# Fitting a nanobody to a mycobacterial hydrolase

A glutamine sits among leucines, alanines and a valine on a helix of our target, an alpha/beta hydrolase fold protein from Mycolicibacterium smegmatis. Unlike those greasy side chains, its amide can both donate and accept hydrogen bonds. The binder facing it is a 119-residue nanobody. Every structure and binding outcome here comes from computation, not experiment.

Target sequence: MLLPHDESGTGPTVVLLHARPTDRRMWREHLPLLAAAGHRAIALDLPGYGDAVLPEGHDTTPADDVFATLDALDVDRFTLVGNSLGALVGLQTAVAAPARVDGLLSIGTGATINLLLSN

Starting nanobody: QVKLEESGGGLVQAGRSLRLSCAASEHLSGYDVMGWFRQAPGKERESVAVIFLEDDTTSYADSVKGRFTISRDNAKKTLYLQMNSLKPEDTAVYYCAAFNVDDSSKQSWGQGTQVTVSS

Computed backbone of the complex, before any changes:
Amino acid sequence: MLLPHDESGTGPTVVLLHARPTDRRMWREHLPLLAAAGHRAIALDLPGYGDAVLPEGHDTTPADDVFATLDALDVDRFTLVGNSLGALVGLQTAVAAPARVDGLLSIGTGATINLLLSN
Amino acid sequence: QVKLEESGGGLVQAGRSLRLSCAASEHLSGYDVMGWFRQAPGKERESVAVIFLEDDTTSYADSVKGRFTISRDNAKKTLYLQMNSLKPEDTAVYYCAAFNVDDSSKQSWGQGTQVTVSS
Repeated sequence: MLLPHDESGTGPTVVLLHARPTDRRMWREHLPLLAAAGHRAIALDLPGYGDAVLPEGHDTTPADDVFATLDALDVDRFTLVGNSLGALVGLQTAVAAPARVDGLLSIGTGATINLLLSN
Repeated sequence: QVKLEESGGGLVQAGRSLRLSCAASEHLSGYDVMGWFRQAPGKERESVAVIFLEDDTTSYADSVKGRFTISRDNAKKTLYLQMNSLKPEDTAVYYCAAFNVDDSSKQSWGQGTQVTVSS
């Protein structure tokens, strides 16, 4: 499915993935900061959250839906930033297509964690 | 905190199979992902397969899809990698890892096991 999203800025793409039980609006204050820093910031609703109502017969993974959405936005390479659920989906995405993922960061309590365990 | 020990590596002819095991010293309370990673000589470490401990959802690198299967036995605290149709390109040190995406203090790596695939 194509995921609802908010977007700000131009330049190297940063994709923001929210935690349970929130949605893309968790990142509303981050989008303008990333845009001001010279990035194309894209915050997605993960399947079943926010405006991402699951269609009947939905049989794709969250990572599949992330790829479909980014392809529709003409995004080839990107950095992933996630929190909790978003970090897990980010890891699933990075394992499936490492050549497309320039970075994978988890924003946890008290720290930013680099999850590109492969480099 | 958890200690991980890999076993099952060795020298094998191309087209044959191996099964890697990773024994955990304790239950993986507080971890949310386990996985297999590999590093070939002169290359960066790469992800091979991960399993999400909440629901056993899996993700595979494209280079191993259809040939490798990650699985676990929670009662035995053991992670497996079934490697079928081995190729010389699969030659690497294979590492087991367990981690929590929100907590960098919960990241454990095994010592690695060598897999060598001869043509």

Numbering runs sequentially along each chain, not by an antibody scheme. The nanobody's CDR2 loop meets that glutamine, target Gln92, while CDR3 reaches from the helix to neighboring strands and loops. Each mutant is compared with the parent sequence, the best design so far.

## D32F/D102T

Binder Asp32 grazes target Leu88, while binder Asp102 rests on target Ser84 and hydrogen-bonds to its backbone and side chain. Given D32F/D102T, the model would expect greatly diminished binding.

No reliable pose emerges. Threonine may be unable to replace the carboxylate's hydrogen bonds, or the bulky phenylalanine may not fit.

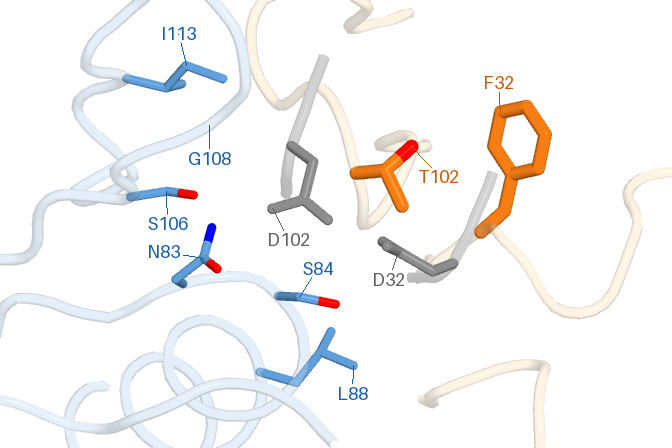
D32F/D102T laid onto the parent pose near target Ser84 and Leu88, with old side chains gray, new ones orange and target residues blue. Here and below, any dashes link polar atoms that lie close in one sampled model; the description keeps to bonds found in a majority of the models.

## V101Y/D102Q

Binder Val101 nestles among target Ser84, Ala87, Leu88 and Leu115, its backbone hydrogen-bonded to target Ser106. Next door, Asp102 holds target Ser84. Here V101Y/D102Q sharply lowers predicted binding.

The model cannot place the mutant with confidence. Both side chains grow, which could overcrowd a snug part of the interface.

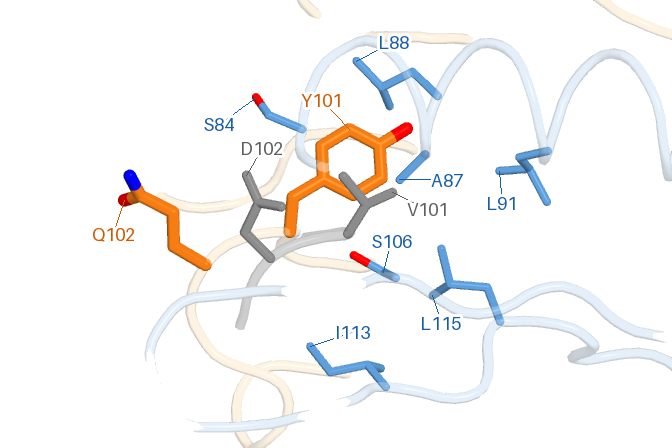
V101Y/D102Q laid onto the parent pose, with target Ser84, Ala87, Leu88 and Leu115.

## F52L/S104D

Binder Phe52 lies against target Leu88 and Gln92, and binder Ser104 against target Ile113. The likely effect of F52L/S104D, as modelled, is that binding gets stronger, so this becomes the parent sequence.

Leu52 and Asp104 keep the same partners, and binder Thr57 gains a hydrogen bond to target Gln92. The smaller leucine may let CDR2 settle against the helix, though either mutation could be responsible.

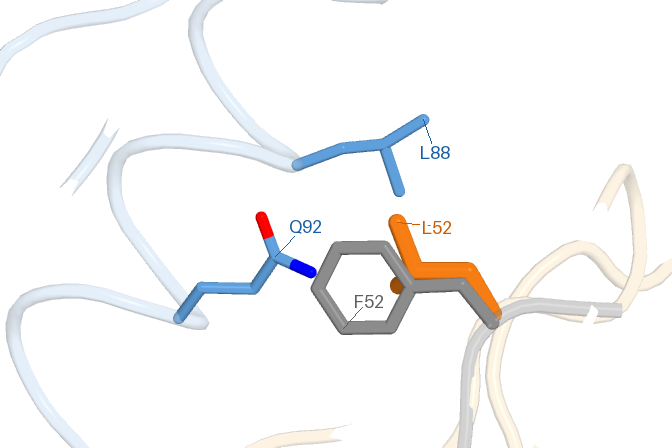
F52L beside target Leu88 and Gln92.

## D32S/D102N

Binder Asp32 now leans on target Leu88, and binder Asp102 still bonds to the backbone of target Ser84. Mutant D32S/D102N, scored against the target, shows a large loss in predicted affinity.

There is no dependable pose to inspect. Asparagine keeps aspartate's shape without its charge, so charge may matter at 102, but the shorter side chain at 32 is also a suspect.

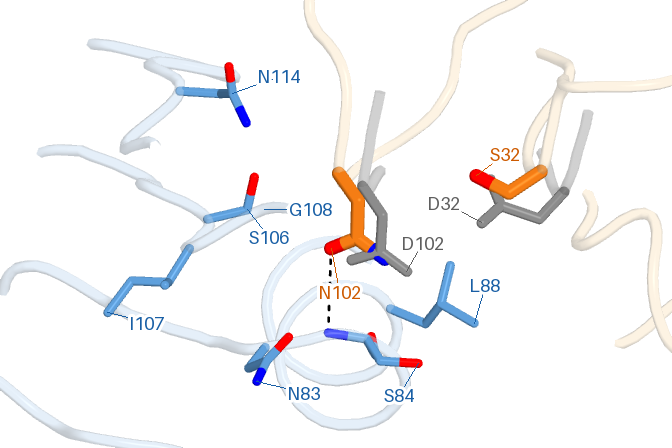
D32S/D102N with target Ser84, Leu88 and Ser106.

## D32N/L52F

Binder Asp32 and Leu52 both contact target Leu88, and Leu52 also meets target Gln92. Given D32N/L52F, the model would expect much weaker binding.

Asn32 only brushes Leu88, and Phe52 keeps Leu88 but loses Gln92. Binder Thr57 loses its hydrogen bond, while binder Val101 and Asp104 leave target Leu115 and Ile113, respectively. The returning ring may nudge the nanobody out of position.

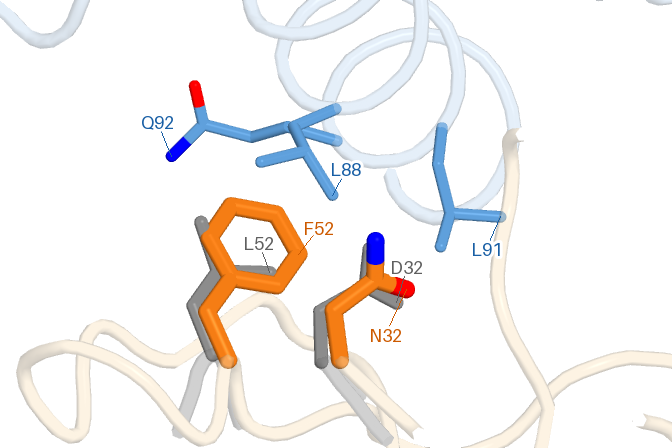
D32N/L52F with target Leu88, Leu91 and Gln92.

## S59I/D102N

Binder Ser59 hydrogen-bonds to the backbone of target Gln92 and touches target Val95, while binder Asp102 bonds to target Ser84. Here S59I/D102N lowers computed binding steeply.

The pose becomes uncertain. Isoleucine has no hydroxyl and asparagine no charge, so two polar contacts may suffer at once.

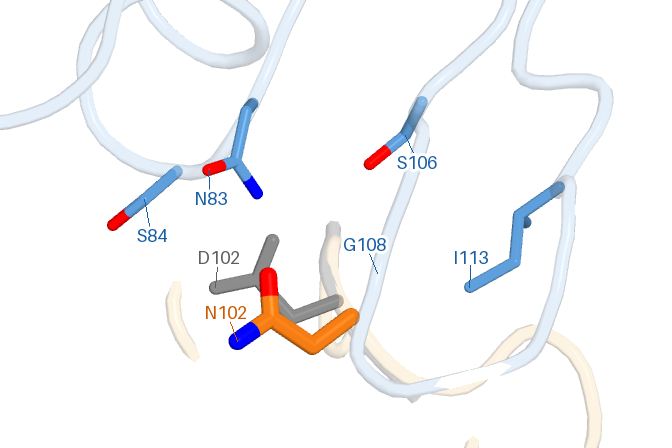
D102N laid onto the parent pose near target Asn83, Ser84 and Ser106.

## S59A/F99H

Binder Ser59 bonds to the backbone of target Gln92, and binder Phe99 covers target Leu91. The likely effect of S59A/F99H is that predicted binding gets weaker.

The nanobody adopts a different pose, with Ala59 against target Leu91 and His99 touching and hydrogen-bonding to target Thr112. Losing both a hydroxyl and a nonpolar ring plausibly undermines the original arrangement.

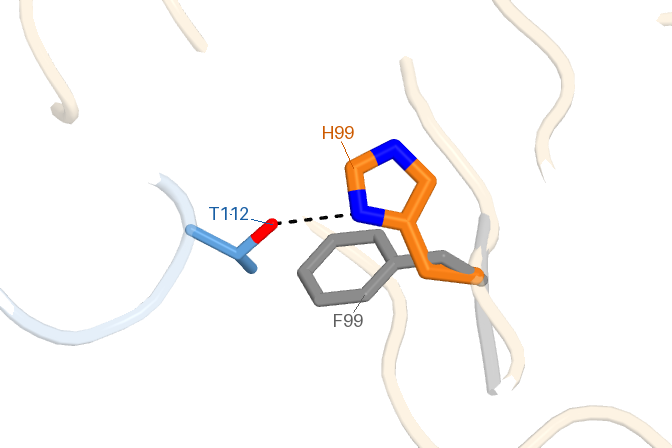
F99H beside target Thr112, with the parent laid onto the new pose.

## D32N/T57S

Binder Asp32 rests on target Leu88, and binder Thr57 hydrogen-bonds to target Gln92. Mutant D32N/T57S, scored against the target, shows a gain in predicted affinity. Both mutations join the parent sequence.

Ser57 keeps the bond, Asn32 skims Leu88, and binder Val50 picks up target Leu91. Binder Val101 moves from target Leu115 to Leu116, and binder Asp104 from target Ile113 to Asn114. Shedding threonine's methyl while keeping its hydroxyl may ease the fit, although Asn32 could also contribute.

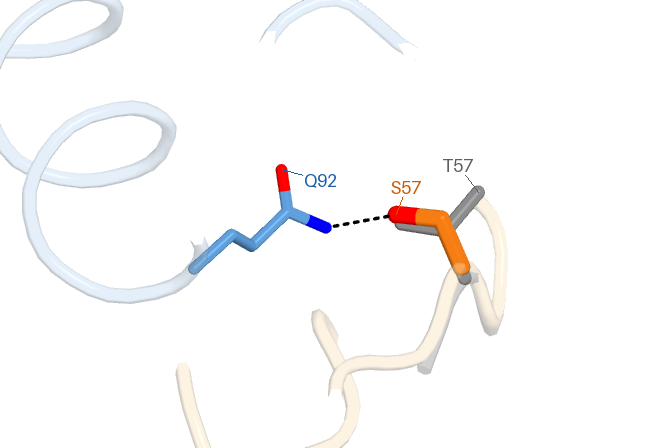
T57S beside target Gln92.

## T58I/K106L

Binder Thr58 makes only glancing contact with target Gln92, and binder Lys106 has no consistent partner. Given T58I/K106L, the model would expect diminished binding.

Ile58 remains marginal and Leu106 finds no steady partner either. The contacts do not explain the decline.

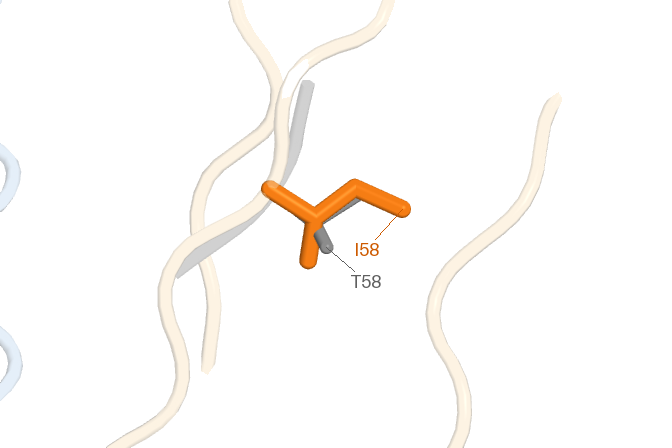
T58I, with no target residue close enough to be drawn.

## L52W/S57Q

Binder Leu52 sits against target Leu88 and Gln92, and binder Ser57 bonds to that same glutamine. Here L52W/S57Q greatly lowers expected binding.

No convincing complex forms in the model. Two larger side chains aimed at one stretch of helix probably need more room than it offers.

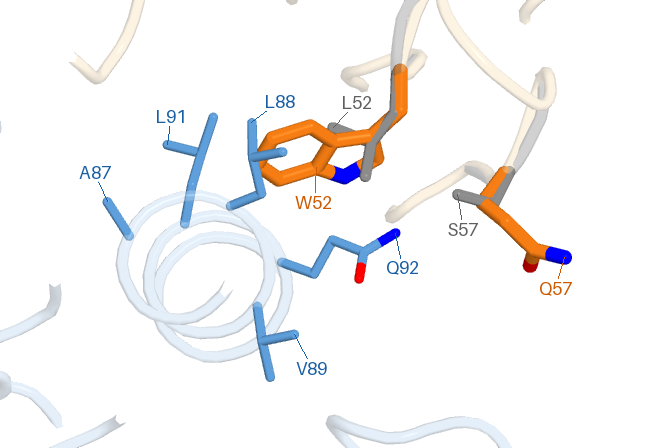
L52W/S57Q laid onto the parent pose, with target Leu88, Leu91 and Gln92.

## S59D/D102H

Binder Ser59 and Asp102 hydrogen-bond to the target backbone at Gln92 and Ser84, respectively. The likely effect of S59D/D102H is that modelled binding gets far weaker.

The mutant's placement is unresolved. A charged aspartate cannot donate a hydrogen bond as serine can, and histidine is a poor mimic of a small carboxylate, so either could be at fault.

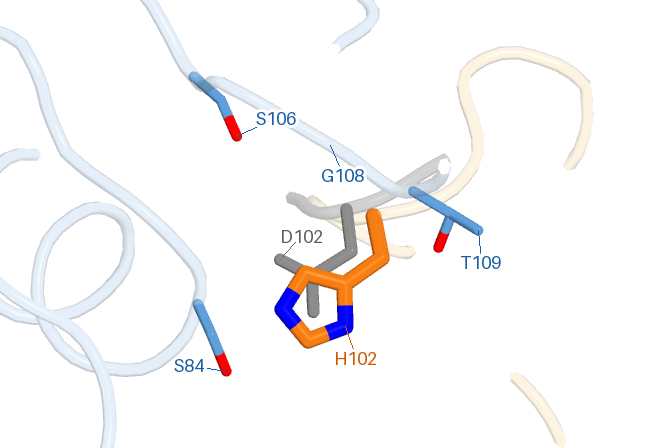
D102H laid onto the parent pose near target Ser84, Ser106 and Gly108.

## S57Q/S59N

Binder Ser57 and Ser59 both hydrogen-bond to target Gln92. Mutant S57Q/S59N, scored against the target, shows a heavy loss in computed affinity.

The model offers no trustworthy pose. Both new amides can form hydrogen bonds, which suggests that polarity is not enough and that at least one position needs a short side chain.

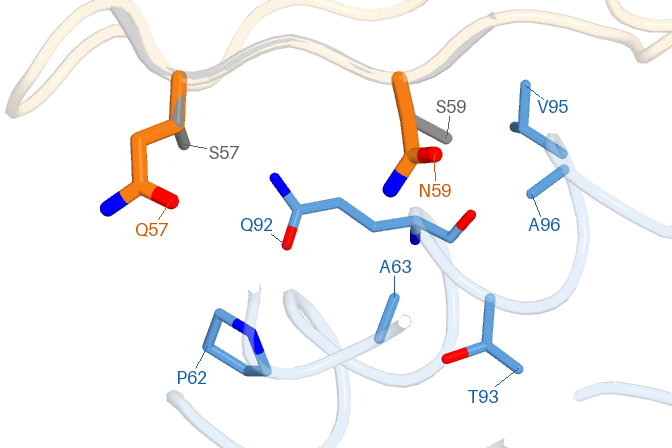
S57Q/S59N laid onto the parent pose, with target Gln92, Val95 and Ala96.

## L52F/S105E

Binder Leu52 touches target Leu88 and Gln92, while binder Ser105 makes no lasting contact. Given L52F/S105E, the model would expect sharply diminished binding.

Phe52 keeps both partners and adds target Leu91, and Glu105 stays unengaged. However, binder Val50 loses Leu91 and binder Ser57 loses its bond to Gln92. The ring seems to gain contact at its neighbors' expense.

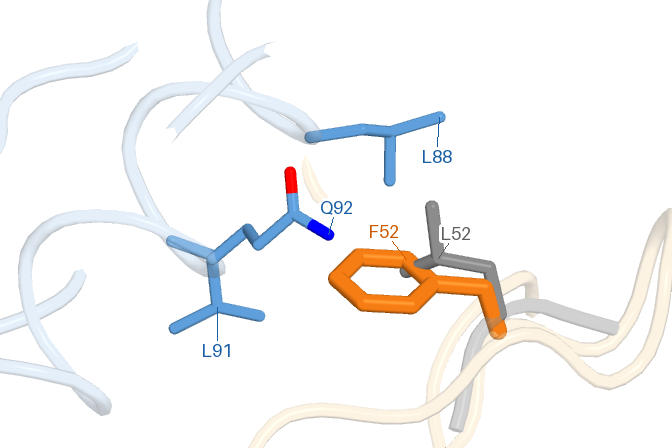
L52F, from L52F/S105E, with target Leu88, Leu91 and Gln92.

## L28T/L52F

Binder Leu28 has no regular contact with the target, while binder Leu52 lies on target Leu88 and Gln92. Here L28T/L52F lowers predicted binding by a wide margin.

Thr28 gains no partner. Phe52 again reaches target Leu91, and binder Val50 and Ser57 lose the same contacts. Seeing this pattern with a different companion mutation points toward phenylalanine as the cause.

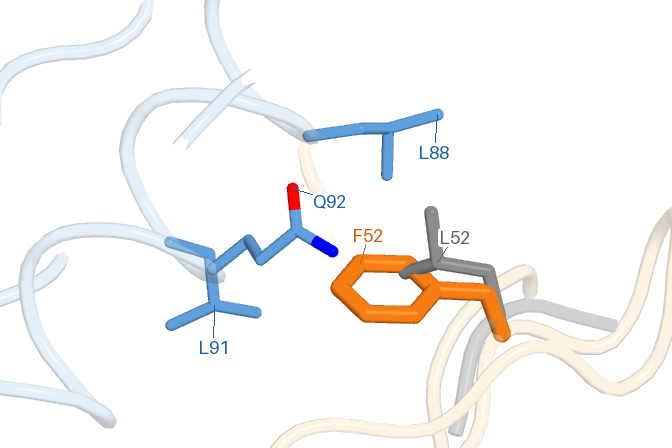
L52F, from L28T/L52F, with target Leu88, Leu91 and Gln92.

## N32E/D104Y

Binder Asn32 lightly touches target Leu88, and binder Asp104 rests against target Asn114. The likely effect of N32E/D104Y, as computed, is that binding gets weaker.

Glu32 makes fuller contact with Leu88, and Tyr104 spans target Asn114 and Leu116. The contacts alone do not explain the loss, though pressing a charge against leucine or removing one at 104 might carry a cost.

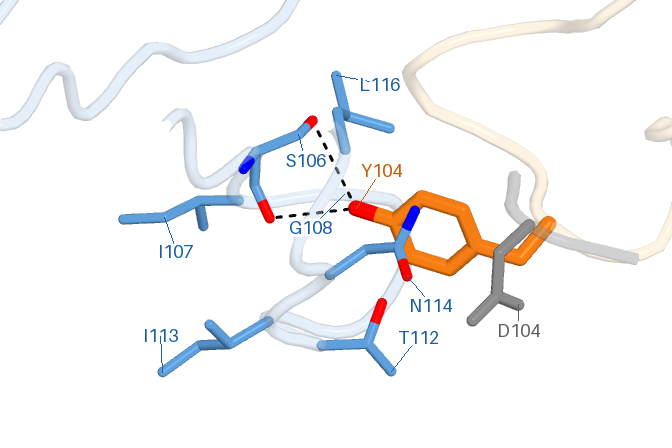
D104Y with target Ile113, Asn114 and Leu116.

## S57Y/D102Y

Binder Ser57 hydrogen-bonds to target Gln92, and binder Asp102 to the backbone of target Ser84. Mutant S57Y/D102Y, scored against the target, shows a major loss in expected affinity.

The model settles on no clear binding mode. Tyrosine carries its hydroxyl beyond a rigid ring, probably too far out to recreate either bond.

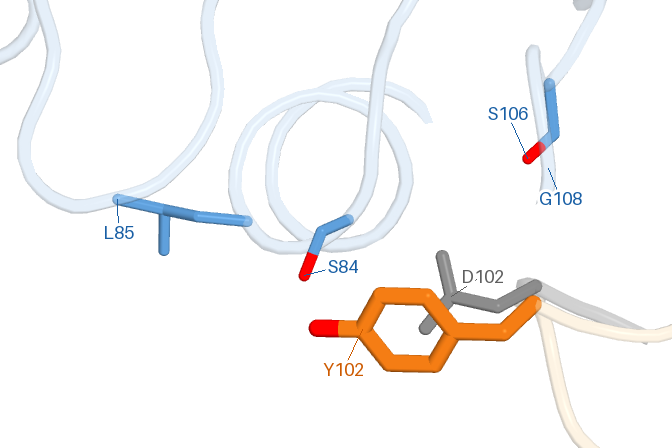
D102Y laid onto the parent pose near target Ser84, Leu85 and Ser106.

## T58I/Q107L

Binder Thr58 grazes target Gln92, and binder Gln107 has no stable contact. Given T58I/Q107L, the model would expect improved binding, and both mutations enter the parent sequence.

Ile58 still only grazes Gln92, and Leu107 just reaches target Leu117, which binder Phe37 and Phe99 now contact. Binder Val101 returns from target Leu116 to Leu115, binder Asp102 loses its bond to the target Ser84 backbone, and binder Asp104 leaves target Asn114.

T58I fared worse with K106L on the same parent, so the companion mutation makes the difference. Leu107 may help close a hydrophobic cluster around target Leu117.

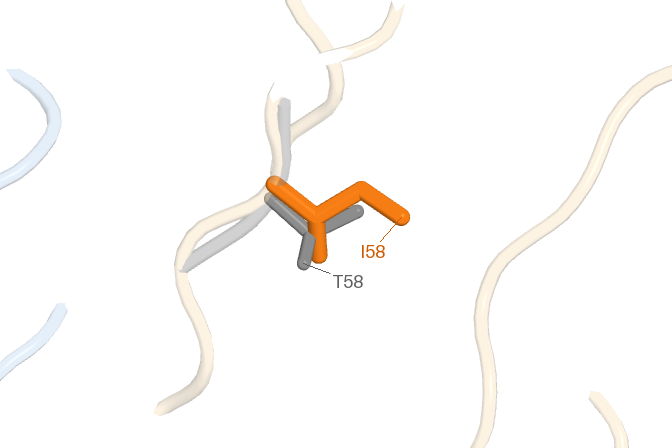
T58I, from T58I/Q107L, with no target residue near enough to show.

## V33L/S57N

Binder Val33 sits on target Leu91, and binder Ser57 bonds to target Gln92. Here V33L/S57N lowers modelled binding drastically.

No pose is well supported. Each side chain grows only modestly, suggesting that at least one of these positions has little room to spare.

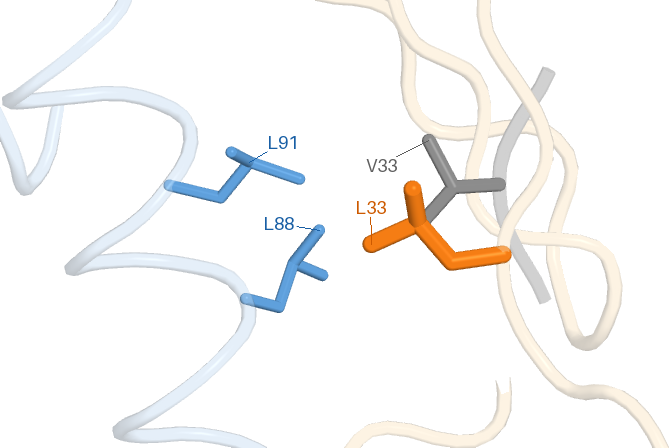
V33L with target Leu88 and Leu91.

## The final design

The best design carries D32N/F52L/T57S/T58I/S104D/Q107L. It is predicted to bind far better than the starting nanobody, and its interface is modelled with confidence.

Final sequence: QVKLEESGGGLVQAGRSLRLSCAASEHLSGYNVMGWFRQAPGKERESVAVILLEDDSISYADSVKGRFTISRDNAKKTLYLQMNSLKPEDTAVYYCAAFNVDDDSKLSWGQGTQVTVSS

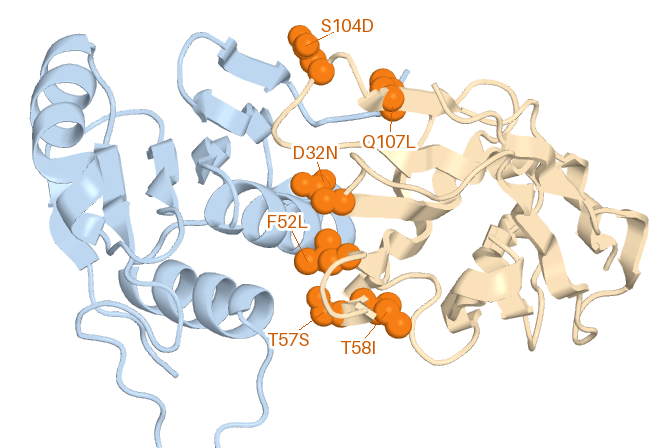
The whole final complex, with the target pale blue, the binder pale orange and side chains that differ from the start as orange spheres.

## What this target wants

Around target Gln92, the predictions favor small hydroxyl side chains: serines at binder positions 57 and 59, bonding to the glutamine's side chain and backbone. Along the hydrophobic face formed by target Leu88, Leu91 and Val95, they favor compact aliphatic residues, namely binder Val33, Val50, Leu52 and Val101. The last also makes a backbone hydrogen bond to target Ser106.

Aromatic rings fit around target Leu117, where binder Phe37, Phe99 and Trp109 gather with Leu107 at the edge. Binder Glu54 forms a salt bridge with target Arg20, though no mutant tests it. Aspartate looks preferable at binder position 102, beside target Ser84: every mutant replacing it fares far worse, even though its hydrogen bonds are absent from the final model.

The predictions discourage aromatics at binder position 52, extra bulk at 33, 57 or 101, and replacing Ser59 or Asp102. Because the mutations all come in pairs, these preferences are inferences. Together they favor side chains small enough to leave their neighbors' contacts intact.